# A nanobody against a peptidoglycan binding-like domain

The starting design was a 115-residue nanobody modelled against a peptidoglycan binding-like domain-containing protein from Nostocales, with all three CDR loops touching a largely helical surface.

Target: MVASAEITMLTLREGDTDNEGIYYGVTLVQELLVALNELPASALSGNFDETTRQAVMRFQEKVGLNADGIVGPRTWRVLGDVLVSGIDDFLQL

Starting nanobody: QVQLQESGGGLVQAGGSLRLSCAVSGITFSYYSMYWYRQAPGKQRELVAIIIYDEDTKYADSAKGRFTISRDNTKNTVYLQMDNLKPEDTAVYYCNAKLLKERYWGQGTQVTVSS

Predicted complex (target, then binder):
Amino acid sequence: MVASAEITMLTLREGDTDNEGIYYGVTLVQELLVALNELPASALSGNFDETTRQAVMRFQEKVGLNADGIVGPRTWRVLGDVLVSGIDDFLQL
Amino acid sequence: QVQLQESGGGLVQAGGSLRLSCAVSGITFSYYSMYWYRQAPGKQRELVAIIIYDEDTKYADSAKGRFTISRDNTKNTVYLQMDNLKPEDTAVYYCNAKLLKERYWGQGTQVTVSS
């Protein structure tokens, strides 16, 4: 059975860093938050710091999730959904 | 309640300019992709311009070089600057907001370009 994307995406929280693993998950979250104007580009660090946590909480509150500052399976899914919204129309124009 | 209210339409001579505005309330505006559509009498509604959340833009071939879409997230407003207008630009212009499966439409504003 092929594992779902949810199974392969690590839960991320304050204190996590891309330097410790084989994943670029923290940088990805930060880039997505920059794209949503929740995090300034100057805060791209690969370290899930307090600034990143606050940006995740703001995103979660705005989309109706529990604003715990933790990027778990539901937050990953909604991040992806928000960012791909409108891309189909954009590419076909 | 979600509301999209267009303004700035009217009658203009060919070669002229108009600036359309669409004021939006009831949503987190900055997350939505914003669209301008138009519909001429007896024709299908057509997409004119898109601006996505990161302010990247794209235009239908008929609008390229003449129309500019922009947004001001502090005012929850999207704009369509229309320059060098032609009679074939005559239509009702609709603003539209999209996030995921959600779409919201304005009531439309009439643009009439006389020769």
């Amino acid at each position: 059975m092929v594992a779902s994307a949810e199974i392969t995406m690590l839960t991320l929280r304050e204190g996590d860093t891309d330097n410790e693993g084989i994943y670029y998950g923290v940088t990805l979250v930060q880039e997505l938050l920059v794209a949503l104007n929740e995090l300034p580009a100057s805060a791209l660090s690969g370290n899930f710091d307090e600034t990143t946590r606050q940006a995740v909480m703001r995103f979660q509150e705005k989309v109706g999730l529990n604003a715990d500052g933790i990027v778990g399976p539901r937050t990953w899914r909604v991040l992806g959904d928000v960012l791909v919204s409108g891309i189909d129309d954009f590419l076909q124009l | 309640q979600v509301q999209l209210q267009e303004s700035g339409g009217g009658l203009v001579q060919a070669g002229g300019s108009l600036r359309l505005s669409c004021a939006v309330s009831g949503i987190t505006f900055s997350y939505y992709s914003m669209y301008w559509y138009r519909q001429a009498p007896g024709k299908q509604r057509e997409l004119v311009a898109i601006i996505i959340y990161d302010e990247d833009t794209k235009y239908a071939d008929s609008a390229k070089g003449r129309f500019t879409i922009s947004r001001d997230n502090t005012k929850n407003t999207v704009y369509l600057q229309m320059d060098n207008l032609k009679p074939e630009d005559t239509a009702v212009y609709y603003c539209n907001a999209k996030l995921l499966k959600e779409r919201y439409w304005g009531q439309g504003t009439q643009v009439t370009v006389s020769s």

Numbering runs sequentially along each chain and follows no antibody scheme. CDR1 reached target L36, E38, F59, K62 and V63, while CDR2 stretched from target A35 and L83 to F90 and L93. CDR3 lay along target D81, V82 and S85, and both CDR1 and CDR3 met target D89.

Every structure and binding outcome here was computed, and none was measured. Each step mutated the reference, meaning the best design so far, and its mutations were kept only if the variant ranked better.

## The tyrosines of CDR1 and CDR2

Step 1 combined Y31->F and Y53->K. Binder Y31 had rested against target L36, F59, K62 and V63 and hydrogen bonded to E38, while Y53 had covered target A35 and L83. The pair was predicted to destabilize the complex, and no reliable binding mode emerged. Either the missing hydroxyl at 31 or a charge beside nonpolar residues at 53 could have been responsible.

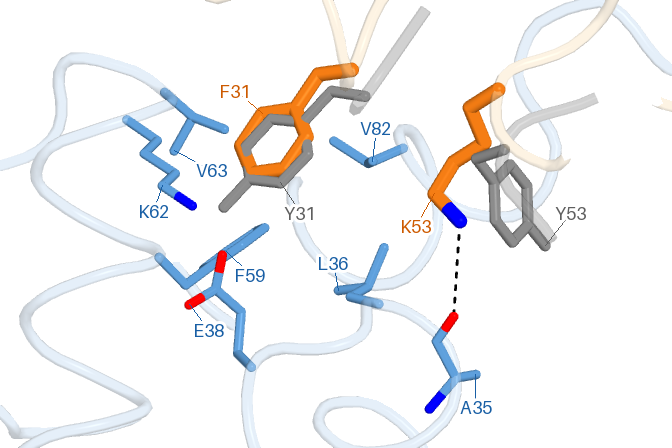
Y31->F and Y53->K near target A35, L36, E38, F59, K62 and V63, with old side chains gray, new ones orange and target residues blue. The close-ups each come from a single predicted structure, whose polar contacts are dashed; a bond that most other predictions lack is treated as absent in the text.

Step 2 made Y53->L alone, again replacing the ring over target A35 and L83. Predicted affinity rose, and this variant became the reference. The leucine only grazed those residues, but binder S30 gained a hydrogen bond to the target L36 backbone and I52 reached target I87. A smaller nonpolar side chain may have let the neighboring loops settle closer.

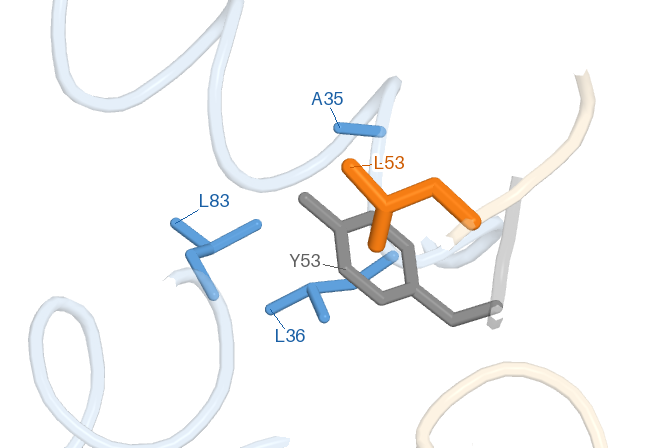
Y53->L beside target A35, L36 and L83.

Step 3 paired Y31->R with Y35->N. In the new reference Y31 also touched target V82, and Y35 lay against target D89 and hydrogen bonded to it. The variant was predicted to bind far more weakly and could not be placed with confidence. Arginine probably suited the largely nonpolar site near target K62 poorly, and asparagine may have been too short to reach D89.

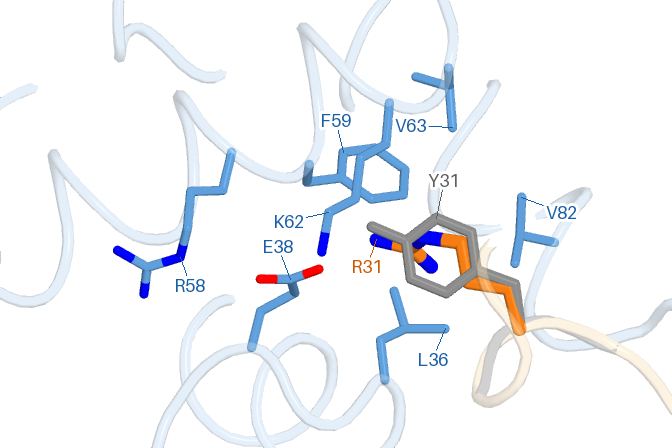
Y31->R laid onto the earlier pose, among target L36, E38, F59, K62 and V63.

## CDR1 and CDR3 along the target's 81–89 stretch

Step 4 introduced Y31->S and L100->I. Besides the tyrosine's site around target F59, this involved binder L100, which touched target D81 and S85 and made a backbone hydrogen bond to S85. Predicted affinity fell sharply, leaving the pose uncertain. Serine could not have filled the space of an aromatic ring, although the isoleucine may have contributed too.

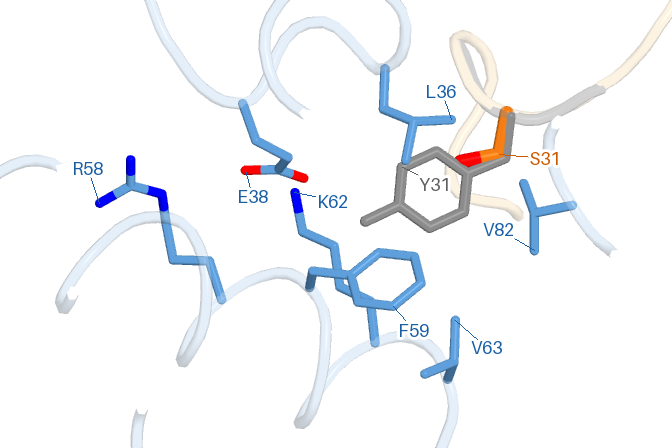
Y31->S laid onto the earlier pose, facing target L36, E38, F59, K62 and V63.

Step 5 joined Y35->N to L99->I, changing the binder residues that met target D89 and V82, respectively. It ranked far worse and gave no dependable model of the complex. Both variants carrying N35 had now fared badly, consistent with a need for tyrosine's reach, but neither isolated that mutation.

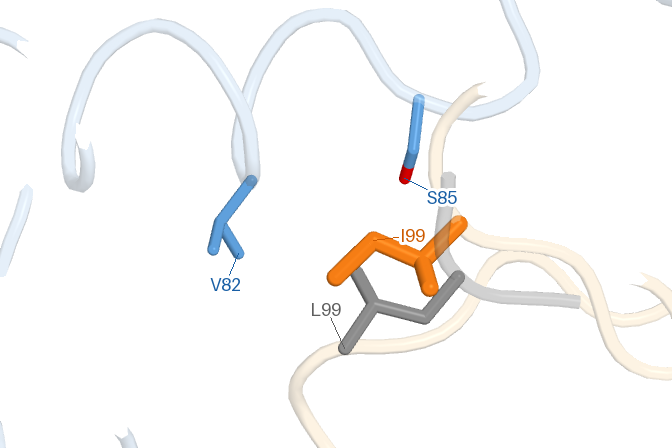
L99->I near target V82 and S85.

In step 6, S33->Q and L100->N replaced the serine that hydrogen bonded to the target S85 backbone and the leucine beside target D81 and S85. The mutations were predicted to destabilize the complex greatly, and its arrangement became uncertain. Glutamine may have been too long for such a close approach, though its effect could not be separated from the asparagine's.

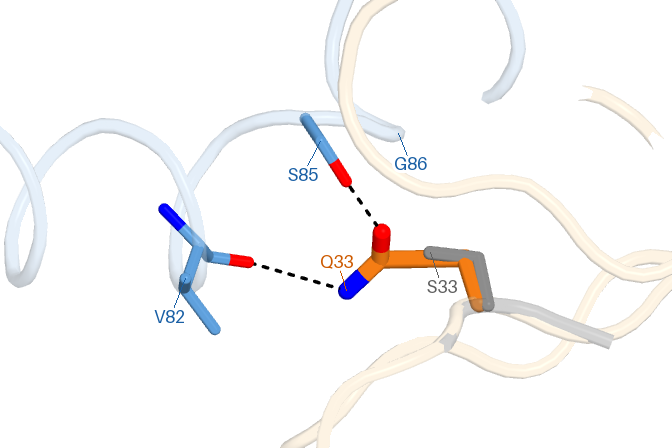
S33->Q beside target V82, S85 and G86.

## Around target D89, F90 and L93

Step 7 made only K58->I. The binder's lysine had stretched across target F90 and L93 and hydrogen bonded to the F90 backbone. Predicted binding was far weaker, with no trustworthy pose. The position apparently needed more than hydrophobicity: lysine offered a long nonpolar stem ending in a hydrogen bond donor, whereas isoleucine was shorter and had no such tip.

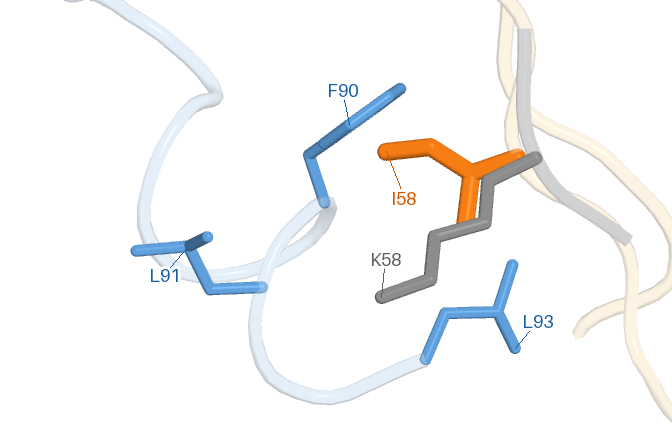
K58->I laid onto the earlier pose, next to target F90, L91 and L93.

Step 8 combined I50->V and T57->D. Binder I50 had contacted target D89, F90 and L93, while T57 only brushed F90. This design ranked worse. V50 retained F90 alone, and D57 made no persistent contact. Shortening residue 50 probably loosened the packing, and an added negative charge may have been unwelcome near an acidic target.

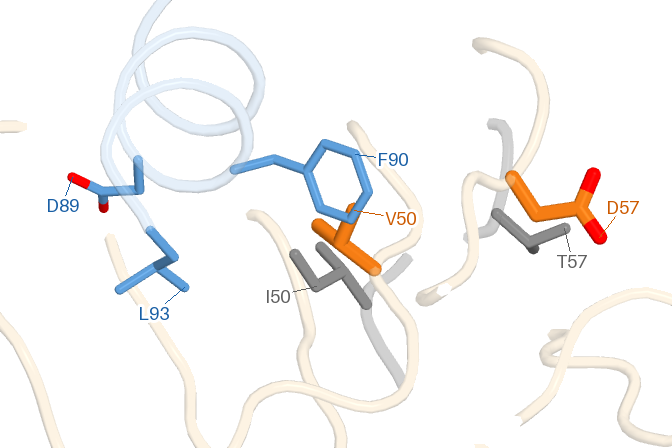
I50->V and T57->D near target D89, F90 and L93.

Step 9 made Y31->M, Y59->F and R103->D. These replaced the binder's ring near target E38 and F59, a tyrosine skimming target L93, and an arginine salt-bridged to target D89. Predicted affinity dropped steeply, and the docking was unreliable. Charge reversal could have turned attraction to D89 into repulsion, and methionine lacked the hydroxyl for E38, so there was more than one plausible cause.

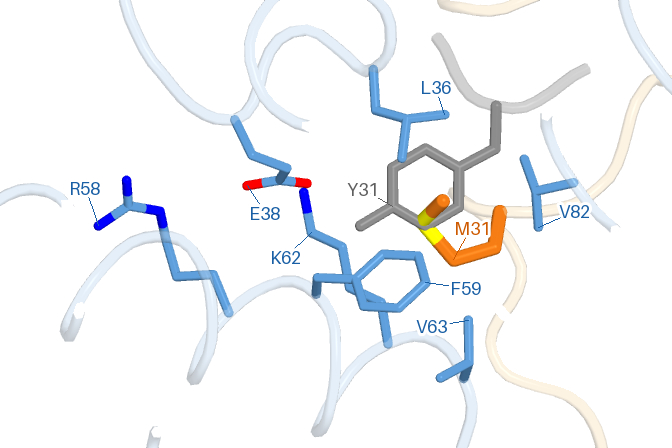
Y31->M among target L36, E38, F59, K62 and V63.

Step 10 brought together I50->L, L99->R and L100->F. The old residues had touched target D89, F90 and L93 (from I50), V82 (from L99), and D81 and S85 (from L100). The variant was predicted to bind much more weakly and found no convincing orientation. Altered branching, a charge beside valine and a bulkier ring might each have disturbed the fit.

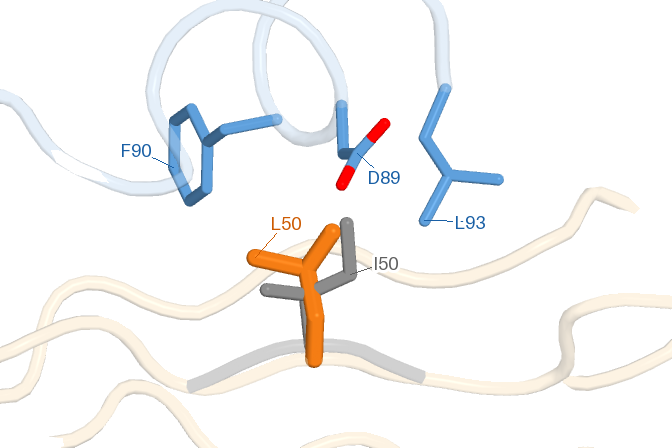
I50->L laid onto the earlier pose, against target D89, F90 and L93.

Step 11, Y35->F, removed just the hydroxyl from the binder tyrosine that hydrogen bonded to target D89. Predicted affinity fell, and the pose was again in doubt. Because the ring remained, this pointed to the hydrogen bond itself as valuable. It also fitted the N35 results, since a short amide would be unlikely to reach the same partner.

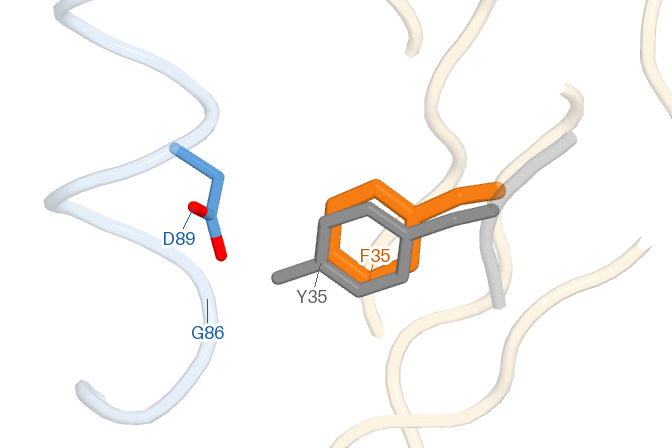
Y35->F beside target G86 and D89.

## The CDR2 tip and the CDR3 loop

Step 12 made D54->L and E55->G, replacing acidic binder residues that had no lasting contact with the target. The pair was predicted to stabilize the complex and became the reference. L54 lightly touched target A35 and L83, G55 stayed clear, and L53 now met target L36, although I52 lost target I87. Shedding negative charge near an acidic target may have helped, as may a more nonpolar, flexible turn.

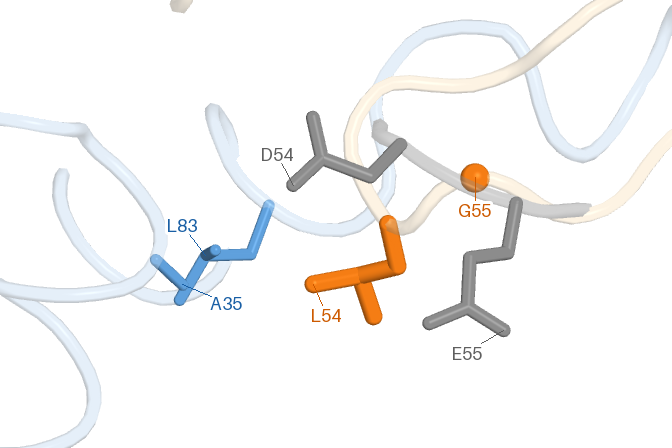
D54->L and E55->G near target A35 and L83, with the old binder laid onto the new pose.

Step 13 combined K98->Q and L100->P. Binder K98 by then formed salt bridges with target D88 and D89, while L100 touched target D81 and hydrogen bonded through its backbone to S85. The variant ranked worse. Q98 made a backbone hydrogen bond to S85, and P100 lay against D81 and S85 without bonding. The lost salt bridges were a likely cost, along with proline's lack of a backbone NH.

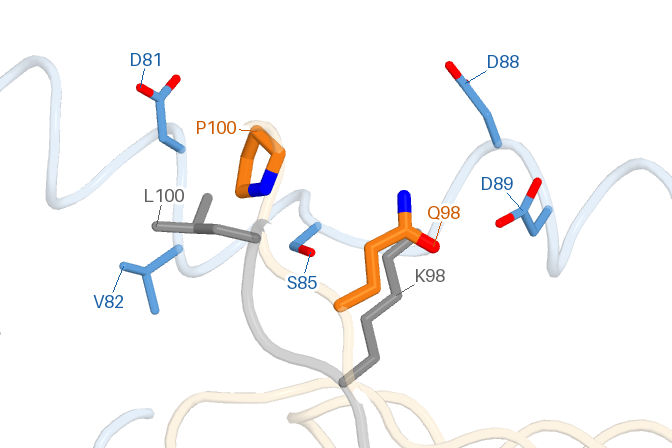
L100->P and K98->Q near target D81, V82, S85, D88 and D89.

Step 14 made L53->Y, T57->F and Y59->F. Binder L53 had rested on target L36, while T57 and Y59 made glancing contact with target F90 and L93, respectively. Predicted affinity fell a long way. Y53 touched target A35 and L36 and hydrogen bonded to the backbone of A35, L36 and N37, yet Y31 lost target V82 and both phenylalanines stayed peripheral. The contacts did not explain so large a loss, though its direction agreed with step 2.

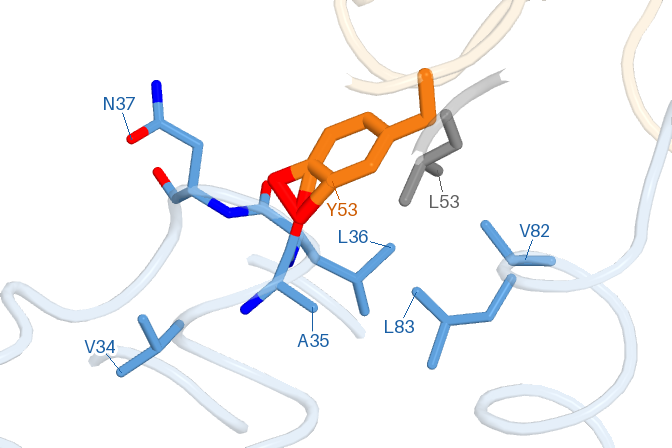
L53->Y beside target A35, L36, N37 and L83.

Step 15 tested L99->I alone, at the binder residue lying against target V82. The variant was predicted to bind more weakly. Isoleucine still touched V82, so the contacts offered no explanation; branching closer to the backbone may have suited the loop less well.

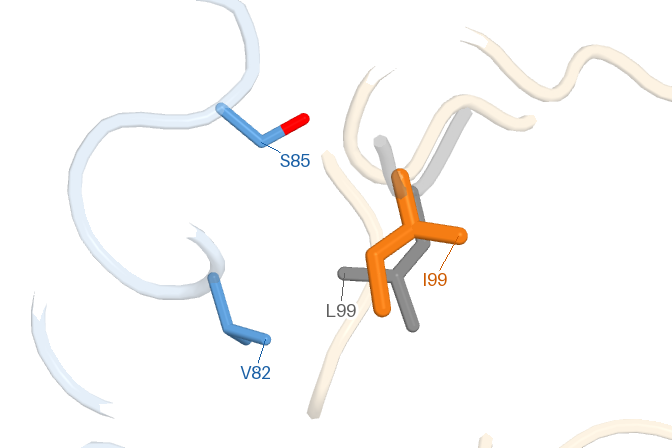
L99->I next to target V82 and S85.

Step 16 combined L53->V, D56->L and K58->R. Binder L53 had met target L36, D56 had lain against target F90, and K58 had covered F90 and L93 while hydrogen bonding to the F90 and L91 backbone. Predicted affinity rose, and all three mutations were carried forward. V53 and L54 now rested on target L83, L56 on F90, and R58 on F90 and L93, though without the lysine's hydrogen bonds. Leucine plausibly suited the aromatic ring better than aspartate had, and arginine preserved the length and charge that isoleucine had lacked.

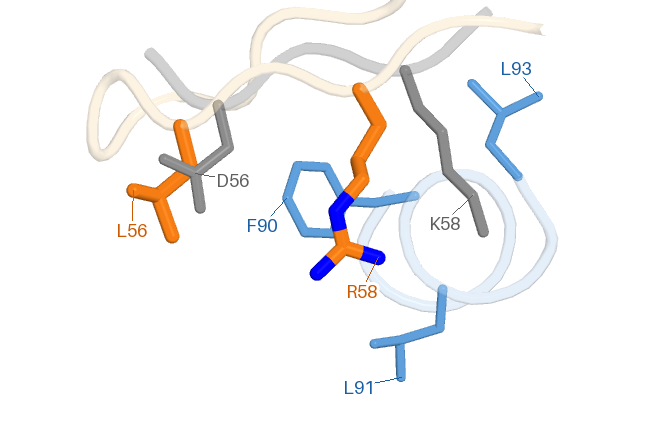
K58->R and D56->L around target F90, L91 and L93.

Step 17 made S33->P and L100->G. The binder's serine had hydrogen bonded to the target S85 backbone, and the leucine had touched target D81 and bonded through its backbone to S85. The variant ranked better and became the reference. P33 nestled against target S85 and G86, while G100 made no consistent contact. Binder S30 gained packing with target L36 and framework N73 with target N37, but K98 lost target D88 and L99 lost V82. A compact proline and a pared-down CDR3 may have let the binder lean toward L36, though neither mutation was tested alone.

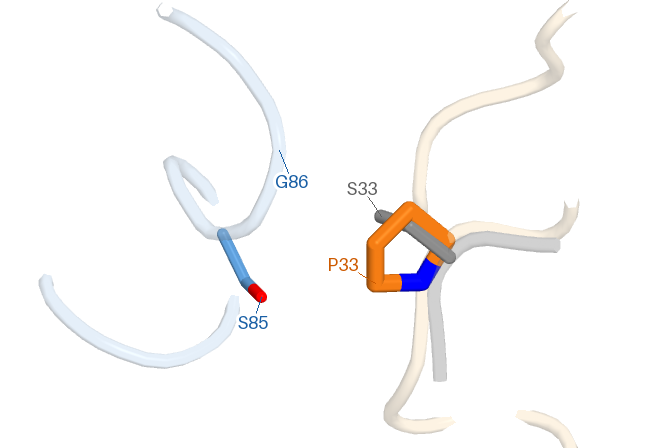
S33->P against target S85 and G86.

## The resulting interface

The step 17 design was the best overall, ranking far better than the start, with a confidently predicted interface. It carried S33->P, Y53->V, D54->L, E55->G, D56->L, K58->R and L100->G, and its R58 hydrogen bonded to the target F90 backbone.

Final nanobody: QVQLQESGGGLVQAGGSLRLSCAVSGITFSYYPMYWYRQAPGKQRELVAIIIVLGLTRYADSAKGRFTISRDNTKNTVYLQMDNLKPEDTAVYYCNAKLGKERYWGQGTQVTVSS

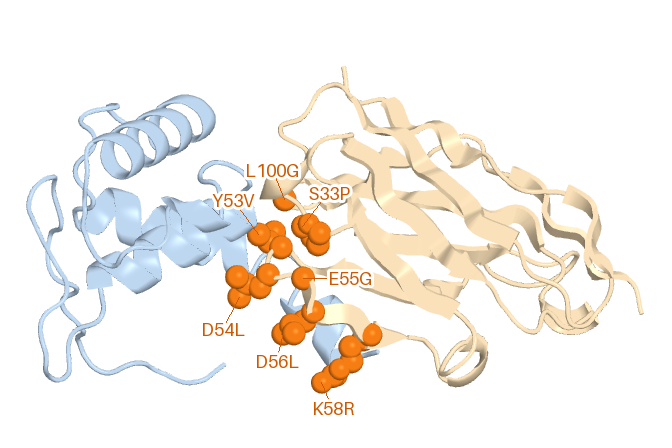
The final complex, with the target pale blue, the binder pale orange and side chains that differ from the start as orange spheres.

## What this target wanted from a binder

The predictions favored tyrosine at binder position 31, with its ring among target L36, F59, K62, V63 and V82 and its hydroxyl toward E38, although every replacement there came with other mutations. Target D89 was best served by the Y35 hydroxyl and the positive charges of K98 and R103.

Around target F90 and L93, the predictions favored aliphatic residues at binder positions 50, 52 and 56, supported by framework L47, and a long basic side chain at 58. They preferred modest nonpolar residues at 53 and 54 near target L83, and compact ones at 33 against target S85 and G86. Glycine was accommodated at 55 and 100.

The choices to avoid, on these predictions, were isoleucine at 58 or 99, tyrosine at 53 and loss of the hydroxyl at 35. Evidence from combined mutations also argued against replacing Y31, shortening I50, removing positive charge near target D89 and placing acidic residues in CDR2.